# Fitting an antibody to a helical face of a DUF5753 protein

A methionine projects from a helix in the middle of this binding site, offering a flexible, oily side chain for an antibody's loops to gather around. It belongs to a DUF5753 domain-containing protein from Actinomycetes, and the binder is an antibody Fv with a heavy and a light chain.

Target sequence: MTTQPVHDGGALIPRPEKTFPALRAALAQVAPSRLAEMTTERDTVFTMATQSNSFGPIAMFQLKWATVIEIERFPDVARRLRAAEYAAQTLDHEDPAWRAAMDDIRQIMDGARAQVAGG

Starting Fv: VH: EVQLVQSGAEVKKPGSSVKVSCKASGGTFSNSLISWVRQAPGQGLEWMGGILPALGMTNYAQKFQGRVTITADESTSTAYMELSSLRSEDTAVYYCARLLFDGDLTISWGQGTLVTVSS VL: NFMLTQPHSVSESPGKTVTISCTRSSGSIFSDPVYWYQQRPGSAPTTVIYRGSNRPSGVPDRFSGSIDSSSNSASLTISGLKTEDEADYYCQSGEFSLLSWVFGGGTKLTVL

Predicted starting complex, target first:
Amino acid sequence: MTTQPVHDGGALIPRPEKTFPALRAALAQVAPSRLAEMTTERDTVFTMATQSNSFGPIAMFQLKWATVIEIERFPDVARRLRAAEYAAQTLDHEDPAWRAAMDDIRQIMDGARAQVAGG
Amino acid sequence: EVQLVQSGAEVKKPGSSVKVSCKASGGTFSNSLISWVRQAPGQGLEWMGGILPALGMTNYAQKFQGRVTITADESTSTAYMELSSLRSEDTAVYYCARLLFDGDLTISWGQGTLVTVSS
Amino acid sequence: NFMLTQPHSVSESPGKTVTISCTRSSGSIFSDPVYWYQQRPGSAPTTVIYRGSNRPSGVPDRFSGSIDSSSNSASLTISGLKTEDEADYYCQSGEFSLLSWVFGGGTKLTVL
């Protein structure tokens, strides 16, 4: 039972470049239901960037969606994340299993982020 | 004219958790970068983590990984910081600070919340 | 990750000018915006300089910020020093793409 692969073995697609066209194409293949969310957030961060004269919001957008795709391109990791999210939404917060689900979500997200932020 | 109002002081025992709230006004809440910063008595400012609600993104200082959770509720324009497994060295004033991307990029500070951890 | 180094304390007489330095340990000081905060005893910090050299509304023009790439540092300069300027001063920067902030250690300004 793996938490996160460190290379492309078993991936549905290669890791995309962080450009919007590459991220969009990748998301369309691994999680097409989230394309509208991505497009809405791109419009939001573009507005934030132009109002602030700062690339920060765009860089945050790139990191978020690269992380999502890093998770979704590995089906076993994506399934584990969804199971942990379901548990986190349905369990009582005082249940030790709720804390375990939250820790699992965090480990999966942090691992994916580290893969795409570092390289 | 404080735009960030924090919850009141708390006294906690070691091993427990604390959840501090930060209610924001002015500007678009989701376009705020909200950071949590603490200050132990007689010490400097220490960054704990931050959240950008527009993207649902969080990040934490390595020192607090696994113990801190930062969340936001857009319907109430409120950010939260929860610190678990409290120790006596966690006694500090906890601040929220906000950078608003659709404003002039100044940073506003909450009034601070004293958390005292004692047996 | 980088560190921001400030002097622990500075002191100067009323009417004089003081400069507080903030030196970045790695990467360019220009890579990320620099903020300066004033904190009086018992109070929350307030922003006196944002993004290197800008003053928020209500901050006197005797407060100024600057960046020096050759020393890889930012500076807060307070001219016409007043007793009410006695406070702790912090610089701050960070990588906004990582939601990350870095504070300097703080400088206690004494006005004698």

Numbering runs sequentially along each chain, without an antibody numbering scheme. Every structure and outcome here reflects how a prediction model sees the interface, and none is a laboratory measurement.

That methionine is the target's Met60. At the start, heavy Leu52, Leu55, Met57 and Phe101 surround it, along with light Leu99. Each mutant is compared with the reference, meaning the best design so far, and its replacements carry forward only if it becomes the new reference.

## 1. Heavy L55E

Glutamate replaces heavy Leu55, a CDR-H2 residue that nestles against target Glu41, Val45, Met60 and Phe61 while its backbone hydrogen-bonds to Lys64. Predicted binding is far weaker, and the model finds no reliable placement for the antibody. A carboxylate probably pays dearly for shedding water in this largely hydrophobic spot, especially beside Glu41.

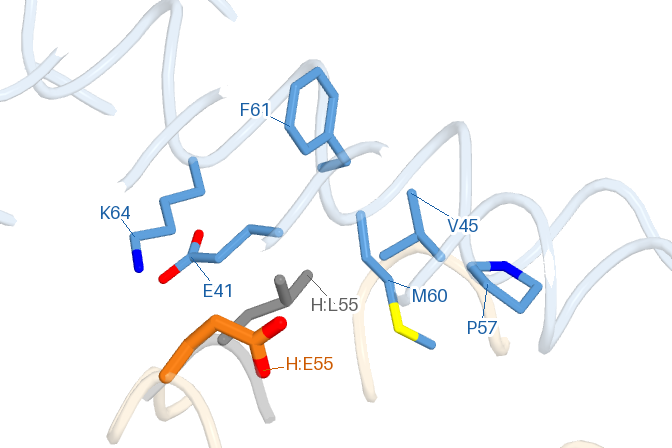
Heavy L55E overlaid on the reference pose, with the old side chain gray, the new one orange and target residues, including Glu41, Val45 and Phe61, blue. In every panel, a dashed line is a polar contact in that particular model; the text counts only contacts that most of the models share.

## 2. Heavy L55R

The same leucine, lying between target Glu41 and Met60, becomes arginine. Predicted affinity decreases sharply, again without a trustworthy pose. Arginine could in principle pair with Glu41, but the failure of both charges suggests that the site needs a compact, nonpolar occupant.

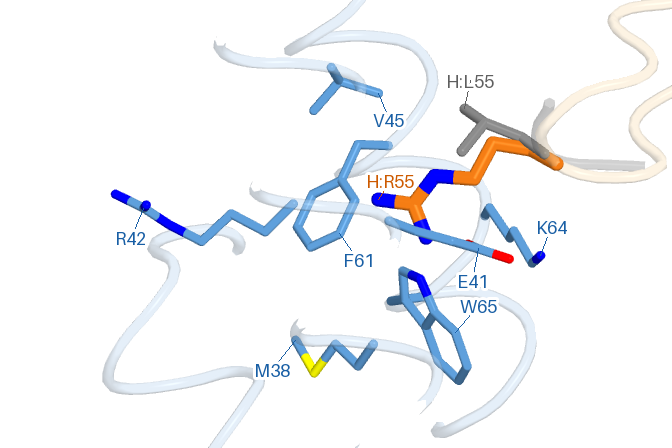
Heavy L55R overlaid on the reference pose, near target Glu41, Val45, Phe61 and Trp65.

## 3. Heavy M57D

Heavy Met57, which rests against target Met60, Leu63 and Lys64, changes to aspartate. This is expected to hurt badly, and the binding geometry becomes uncertain. Short, charged aspartate presumably cannot cover the nonpolar surface that methionine reaches, whatever attraction Lys64 offers.

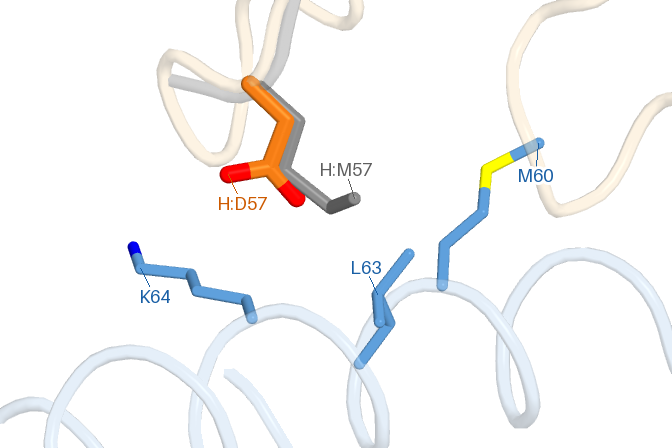
Heavy M57D superimposed on the reference pose, with target Met60, Leu63 and Lys64.

## 4. Heavy L55F + L105F

Phenylalanine replaces both heavy Leu55, in its pocket by target Val45 and Phe61, and heavy Leu105, which touches target Ser52 from CDR-H3. Predicted binding is much weaker, and no convincing complex emerges. Both positions stay hydrophobic, so size or shape is the likely problem, though this pair alone cannot show where.

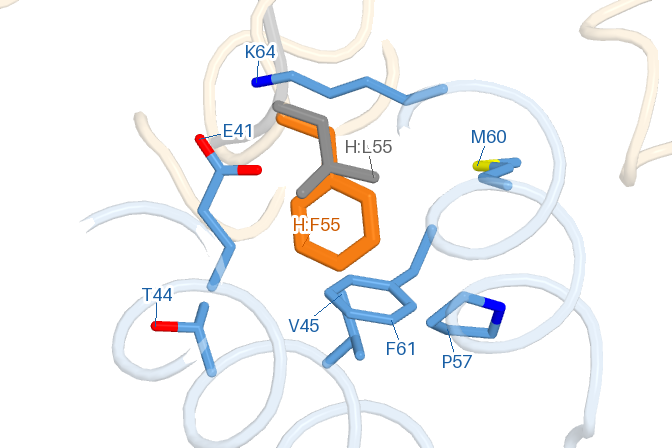
Heavy L55F from the double mutant, laid onto the reference pose beside target Glu41, Val45, Met60 and Phe61.

## 5. Heavy F101W

Heavy Phe101 in CDR-H3 lies across target Met48, Ser52, Pro57 and Met60. With tryptophan in its place, predicted affinity decreases. The larger ring keeps Met48, Ser52 and Pro57 but loses Met60, suggesting that it cannot settle into the same space.

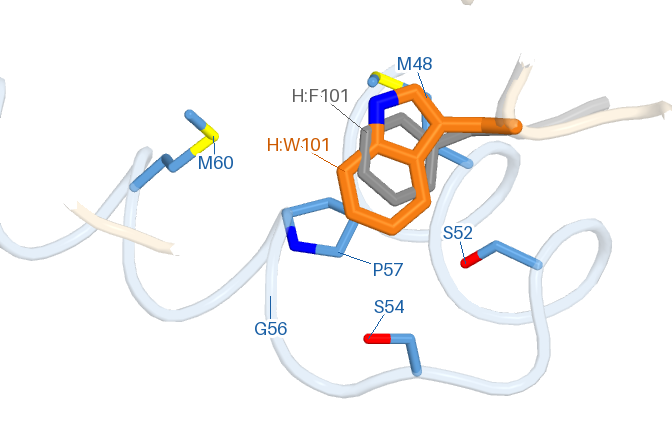
Heavy F101W among target Met48, Ser52, Pro57 and Met60.

## 6. Heavy L55F

Here phenylalanine replaces only heavy Leu55, the neighbor of target Glu41, Val45, Met60 and Phe61. Predicted binding is far weaker, with no dependable pose. This replacement is enough to account for the loss in mutant 4, leaving the effect of heavy L105F unknown. A flat ring may simply fit worse than a branched chain.

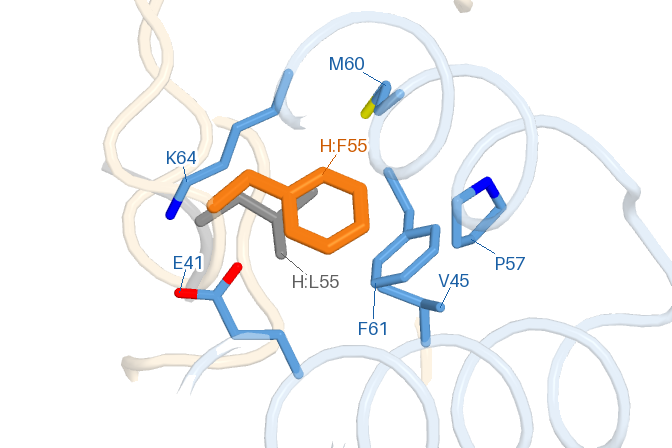
Heavy L55F alone, overlaid on the reference pose near target Val45, Met60 and Phe61.

## 7. Heavy N31W + A54K

Tryptophan replaces heavy Asn31, which contacts target Met48, and lysine replaces heavy Ala54, which grazes target Glu41, Thr44 and Met48. Together they are expected to hurt. Trp31 meets target Thr47 as well as Met48, and Lys54 leans on Thr44. These added contacts do not explain the decline, and neither replacement can be singled out.

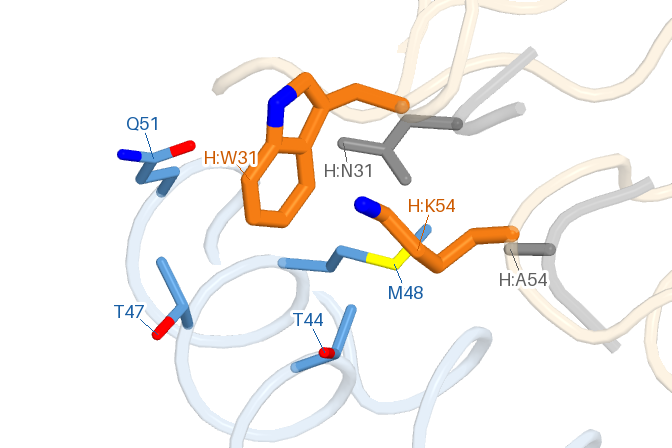
Heavy N31W + A54K with target Thr44, Thr47, Met48 and Gln51.

## 8. Heavy G56D

Heavy Gly56, which has no lasting contact with the target, becomes aspartate. Predicted affinity increases, and this mutant becomes the reference. Asp56 only brushes target Lys64, while light Phe96 gains contact with target Met60 and light Leu98 with target Leu63. Attraction to the lysine, or a less flexible CDR-H2, may seat the antibody better.

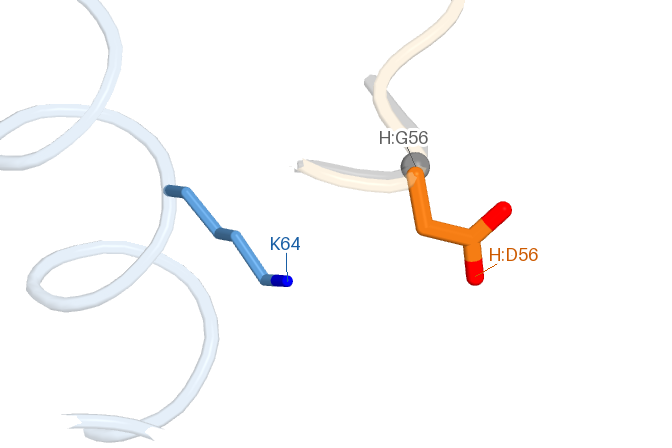
Heavy G56D beside target Lys64.

## 9. Light G94L + L98I

In CDR-L3, leucine replaces light Gly94, which makes no regular target contact, and isoleucine replaces light Leu98, which rests on target Leu63. Predicted binding is stronger, so both join the reference. Leu94 still lacks a steady target partner, Ile98 only skims target Leu63 and Ala117, and heavy Met57 regains its starting contact with Leu63. The benefit may come indirectly through loop shape, from either replacement or both.

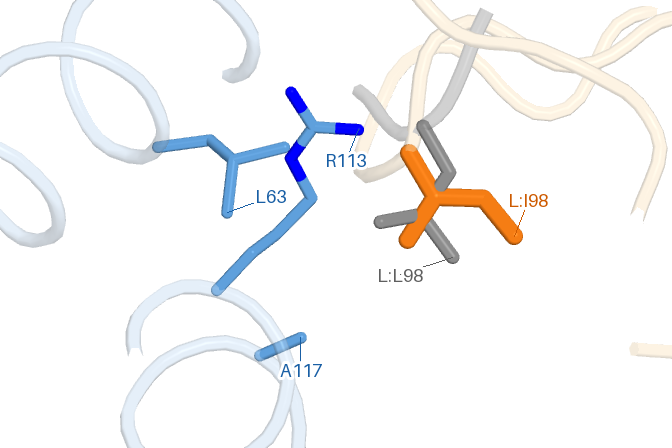
Light L98I with target Leu63, Arg113 and Ala117.

## 10. Heavy L55M + light R51S

Methionine takes heavy Leu55's place beside target Val45 and Phe61. Serine replaces light Arg51 in CDR-L2, which hydrogen-bonds to the backbone of target Ser52 and Asn53. Predicted affinity decreases steeply, and the model cannot settle on a pose. Serine is probably too short to reach that backbone, and methionine may fill the pocket differently, but their effects cannot be separated.

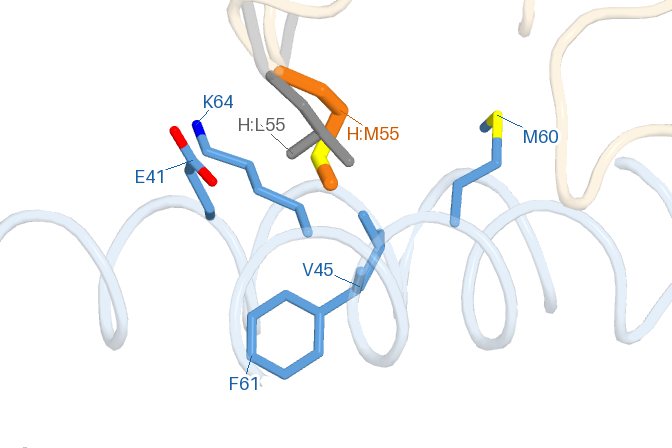
Heavy L55M among target Glu41, Val45, Met60, Phe61 and Lys64.

## 11. Heavy N31D

Heavy Asn31 in CDR-H1, now only lightly touching target Met48, becomes aspartate. The replacement is expected to hurt greatly. The antibody adopts a different pose, where Asp31 forms a salt bridge with target Arg42, contacts Phe20 and Pro21, and hydrogen-bonds to the Phe20 backbone. The charge may disfavor the original arrangement, and attractive contacts elsewhere need not make up for leaving it.

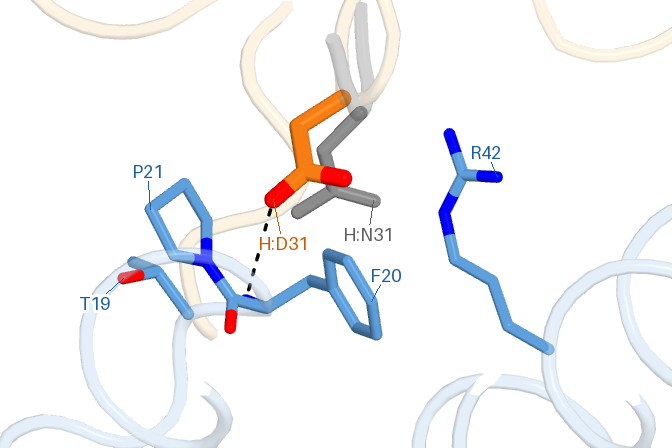
Heavy N31D near target Phe20, Pro21 and Arg42, with the reference antibody laid onto the mutant's pose.

## 12. Heavy L52F

Phenylalanine replaces heavy Leu52, whose partner in the current reference is target Met60. Predicted binding is stronger, and the replacement is carried forward. Phe52 reaches target Met48 while keeping Met60. Aromatic rings pack well against methionine's polarizable sulfur, so bridging these side chains plausibly explains the gain.

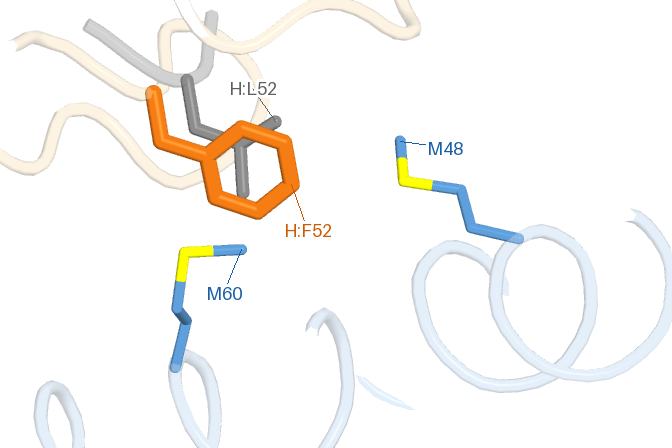
Heavy L52F with target Met48 and Met60.

## 13. Heavy F52Y + light S97G

Heavy Phe52, against target Met48 and Met60, becomes tyrosine, while light Ser97, in glancing contact with target Ala59 and Leu63, becomes glycine. A large decrease in predicted affinity follows, with no well-defined complex. Tyrosine might bury an unpaired hydroxyl, or glycine might loosen CDR-L3.

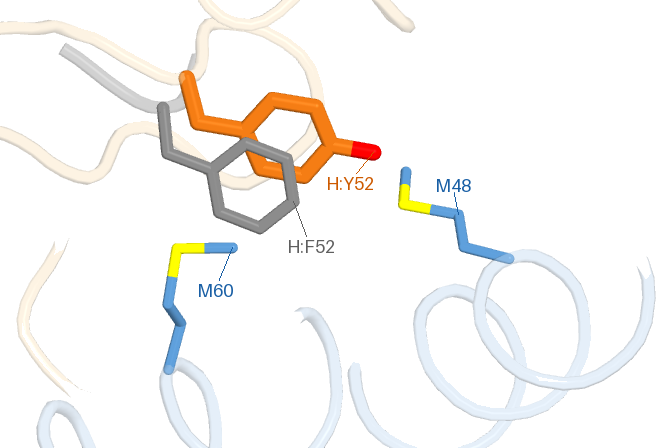
Heavy F52Y superimposed on the reference pose, beside target Met48 and Met60.

## 14. Heavy L55F

Phenylalanine replaces heavy Leu55 in the updated reference, where the leucine still touches target Glu41, Val45, Met60 and Phe61. Once more, predicted binding is far weaker. This time there is a pose to inspect: the ring contacts Glu41, Val45, Phe61 and Lys64, and the backbone hydrogen bond survives, but Met60 is lost. That supports the idea of a pocket shaped for leucine.

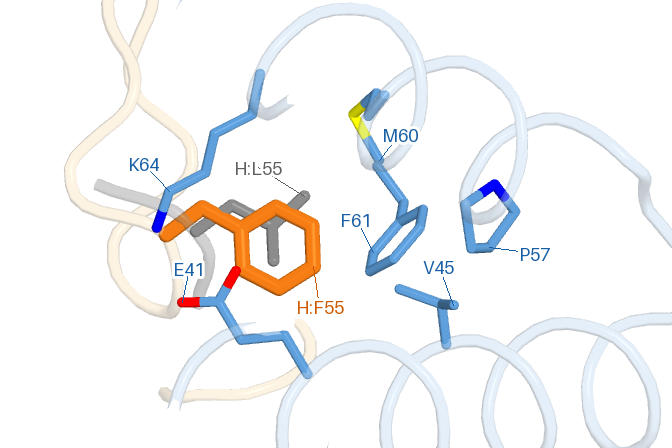
Heavy L55F with target Glu41, Val45, Met60, Phe61 and Lys64.

## 15. Heavy F101V + G103E

Valine replaces heavy Phe101, which spans target Met48, Ser52, Pro57 and Met60. Glutamate replaces heavy Gly103, whose backbone hydrogen-bonds to that of target Gln51. The pair is expected to hurt severely.

The pose shifts, leaving Val101 against Met48 with a backbone hydrogen bond to Gln51, and Glu103 without a stable partner. Other contacts form at target Gln51 and Ser54, but heavy Asn31 loses Met48, and heavy Leu33 and Phe52 lose Met60. Either replacement could be drawing the antibody off the methionines.

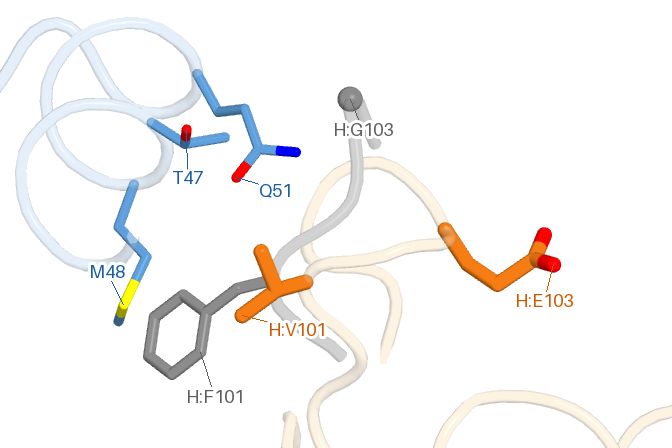
Heavy F101V + G103E near target Thr47, Met48 and Gln51, with the reference antibody laid onto the mutant's pose.

## 16. Heavy F52M + light R51L

Heavy Phe52, bridging target Met48 and Met60, becomes methionine, and light Arg51, bonded to the backbone of target Ser52 and Asn53, becomes leucine. Predicted binding is much weaker, and the antibody's placement is unresolved. Leucine's side chain cannot donate hydrogen bonds, so the loss of Arg51 is a suspect, as in mutant 10, although it is never tested alone.

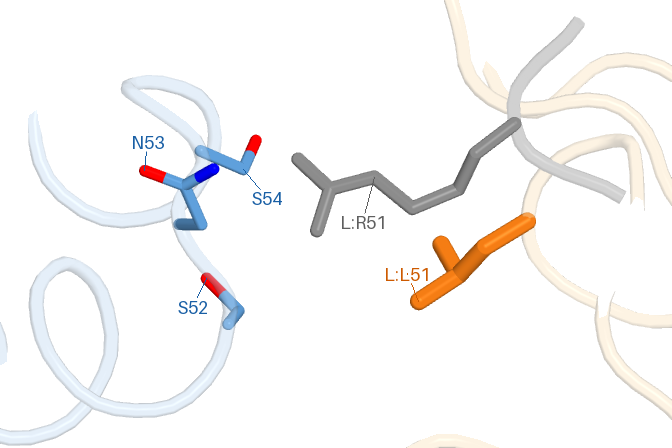
Light R51L beside target Ser52, Asn53 and Ser54.

## 17. Light F96S

Serine replaces light Phe96, which covers target Gly56 and Met60. Predicted affinity is essentially unchanged, and the reference stays. Ser96 makes only faint contact with target Gly56 and Ala59, and heavy Thr69 loses a hydrogen bond to target Arg106. Light Leu99 comes to rest on Met60, perhaps compensating for the missing ring.

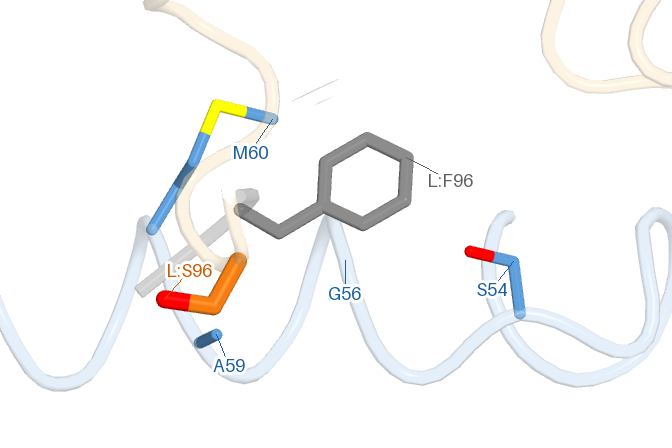
Light F96S with target Ser54, Gly56, Ala59 and Met60.

## What this target wants from a binder

The best design is mutant 12, which carries heavy L52F + G56D and light G94L + L98I. Its predicted binding is far stronger than that of the start, and its interface is modelled with confidence.

Final Fv: VH: EVQLVQSGAEVKKPGSSVKVSCKASGGTFSNSLISWVRQAPGQGLEWMGGIFPALDMTNYAQKFQGRVTITADESTSTAYMELSSLRSEDTAVYYCARLLFDGDLTISWGQGTLVTVSS VL: NFMLTQPHSVSESPGKTVTISCTRSSGSIFSDPVYWYQQRPGSAPTTVIYRGSNRPSGVPDRFSGSIDSSSNSASLTISGLKTEDEADYYCQSLEFSILSWVFGGGTKLTVL

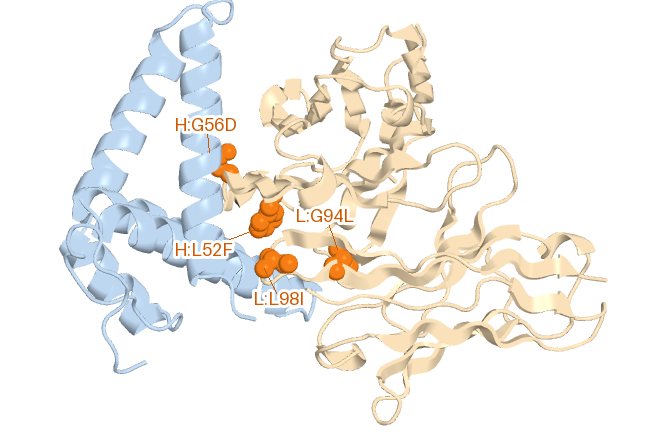
The whole final complex, with the target pale blue, the antibody pale orange and side chains that differ from the start as orange spheres.

The predictions favor a closely fitted hydrophobic cover over target Met48, Met60 and their neighbors. The heavy chain supplies most of it, with phenylalanine at 52 and 101, methionine at 57 and, above all, leucine at 55. The ring at light 96 appears dispensable.

Around that core, they favor aspartate at heavy 56, near target Lys64, and the pairing of light Leu94 with Ile98. They also support keeping heavy Asn31 and, less certainly, heavy Gly103 and light Arg51, which hydrogen-bond to the target backbone from Gln51 to Asn53. Further hydrogen bonds link heavy Thr58 and Asn59 to target Arg113, and heavy Val68 and Thr69 to target Arg106, though no replacement probes them directly.

The changes to avoid, by these predictions, are charge at heavy 55, aspartate at heavy 31 or 57, and extra bulk at heavy 55 or 101. A larger side chain looks most useful where it reaches more of the target while keeping its hold on Met60.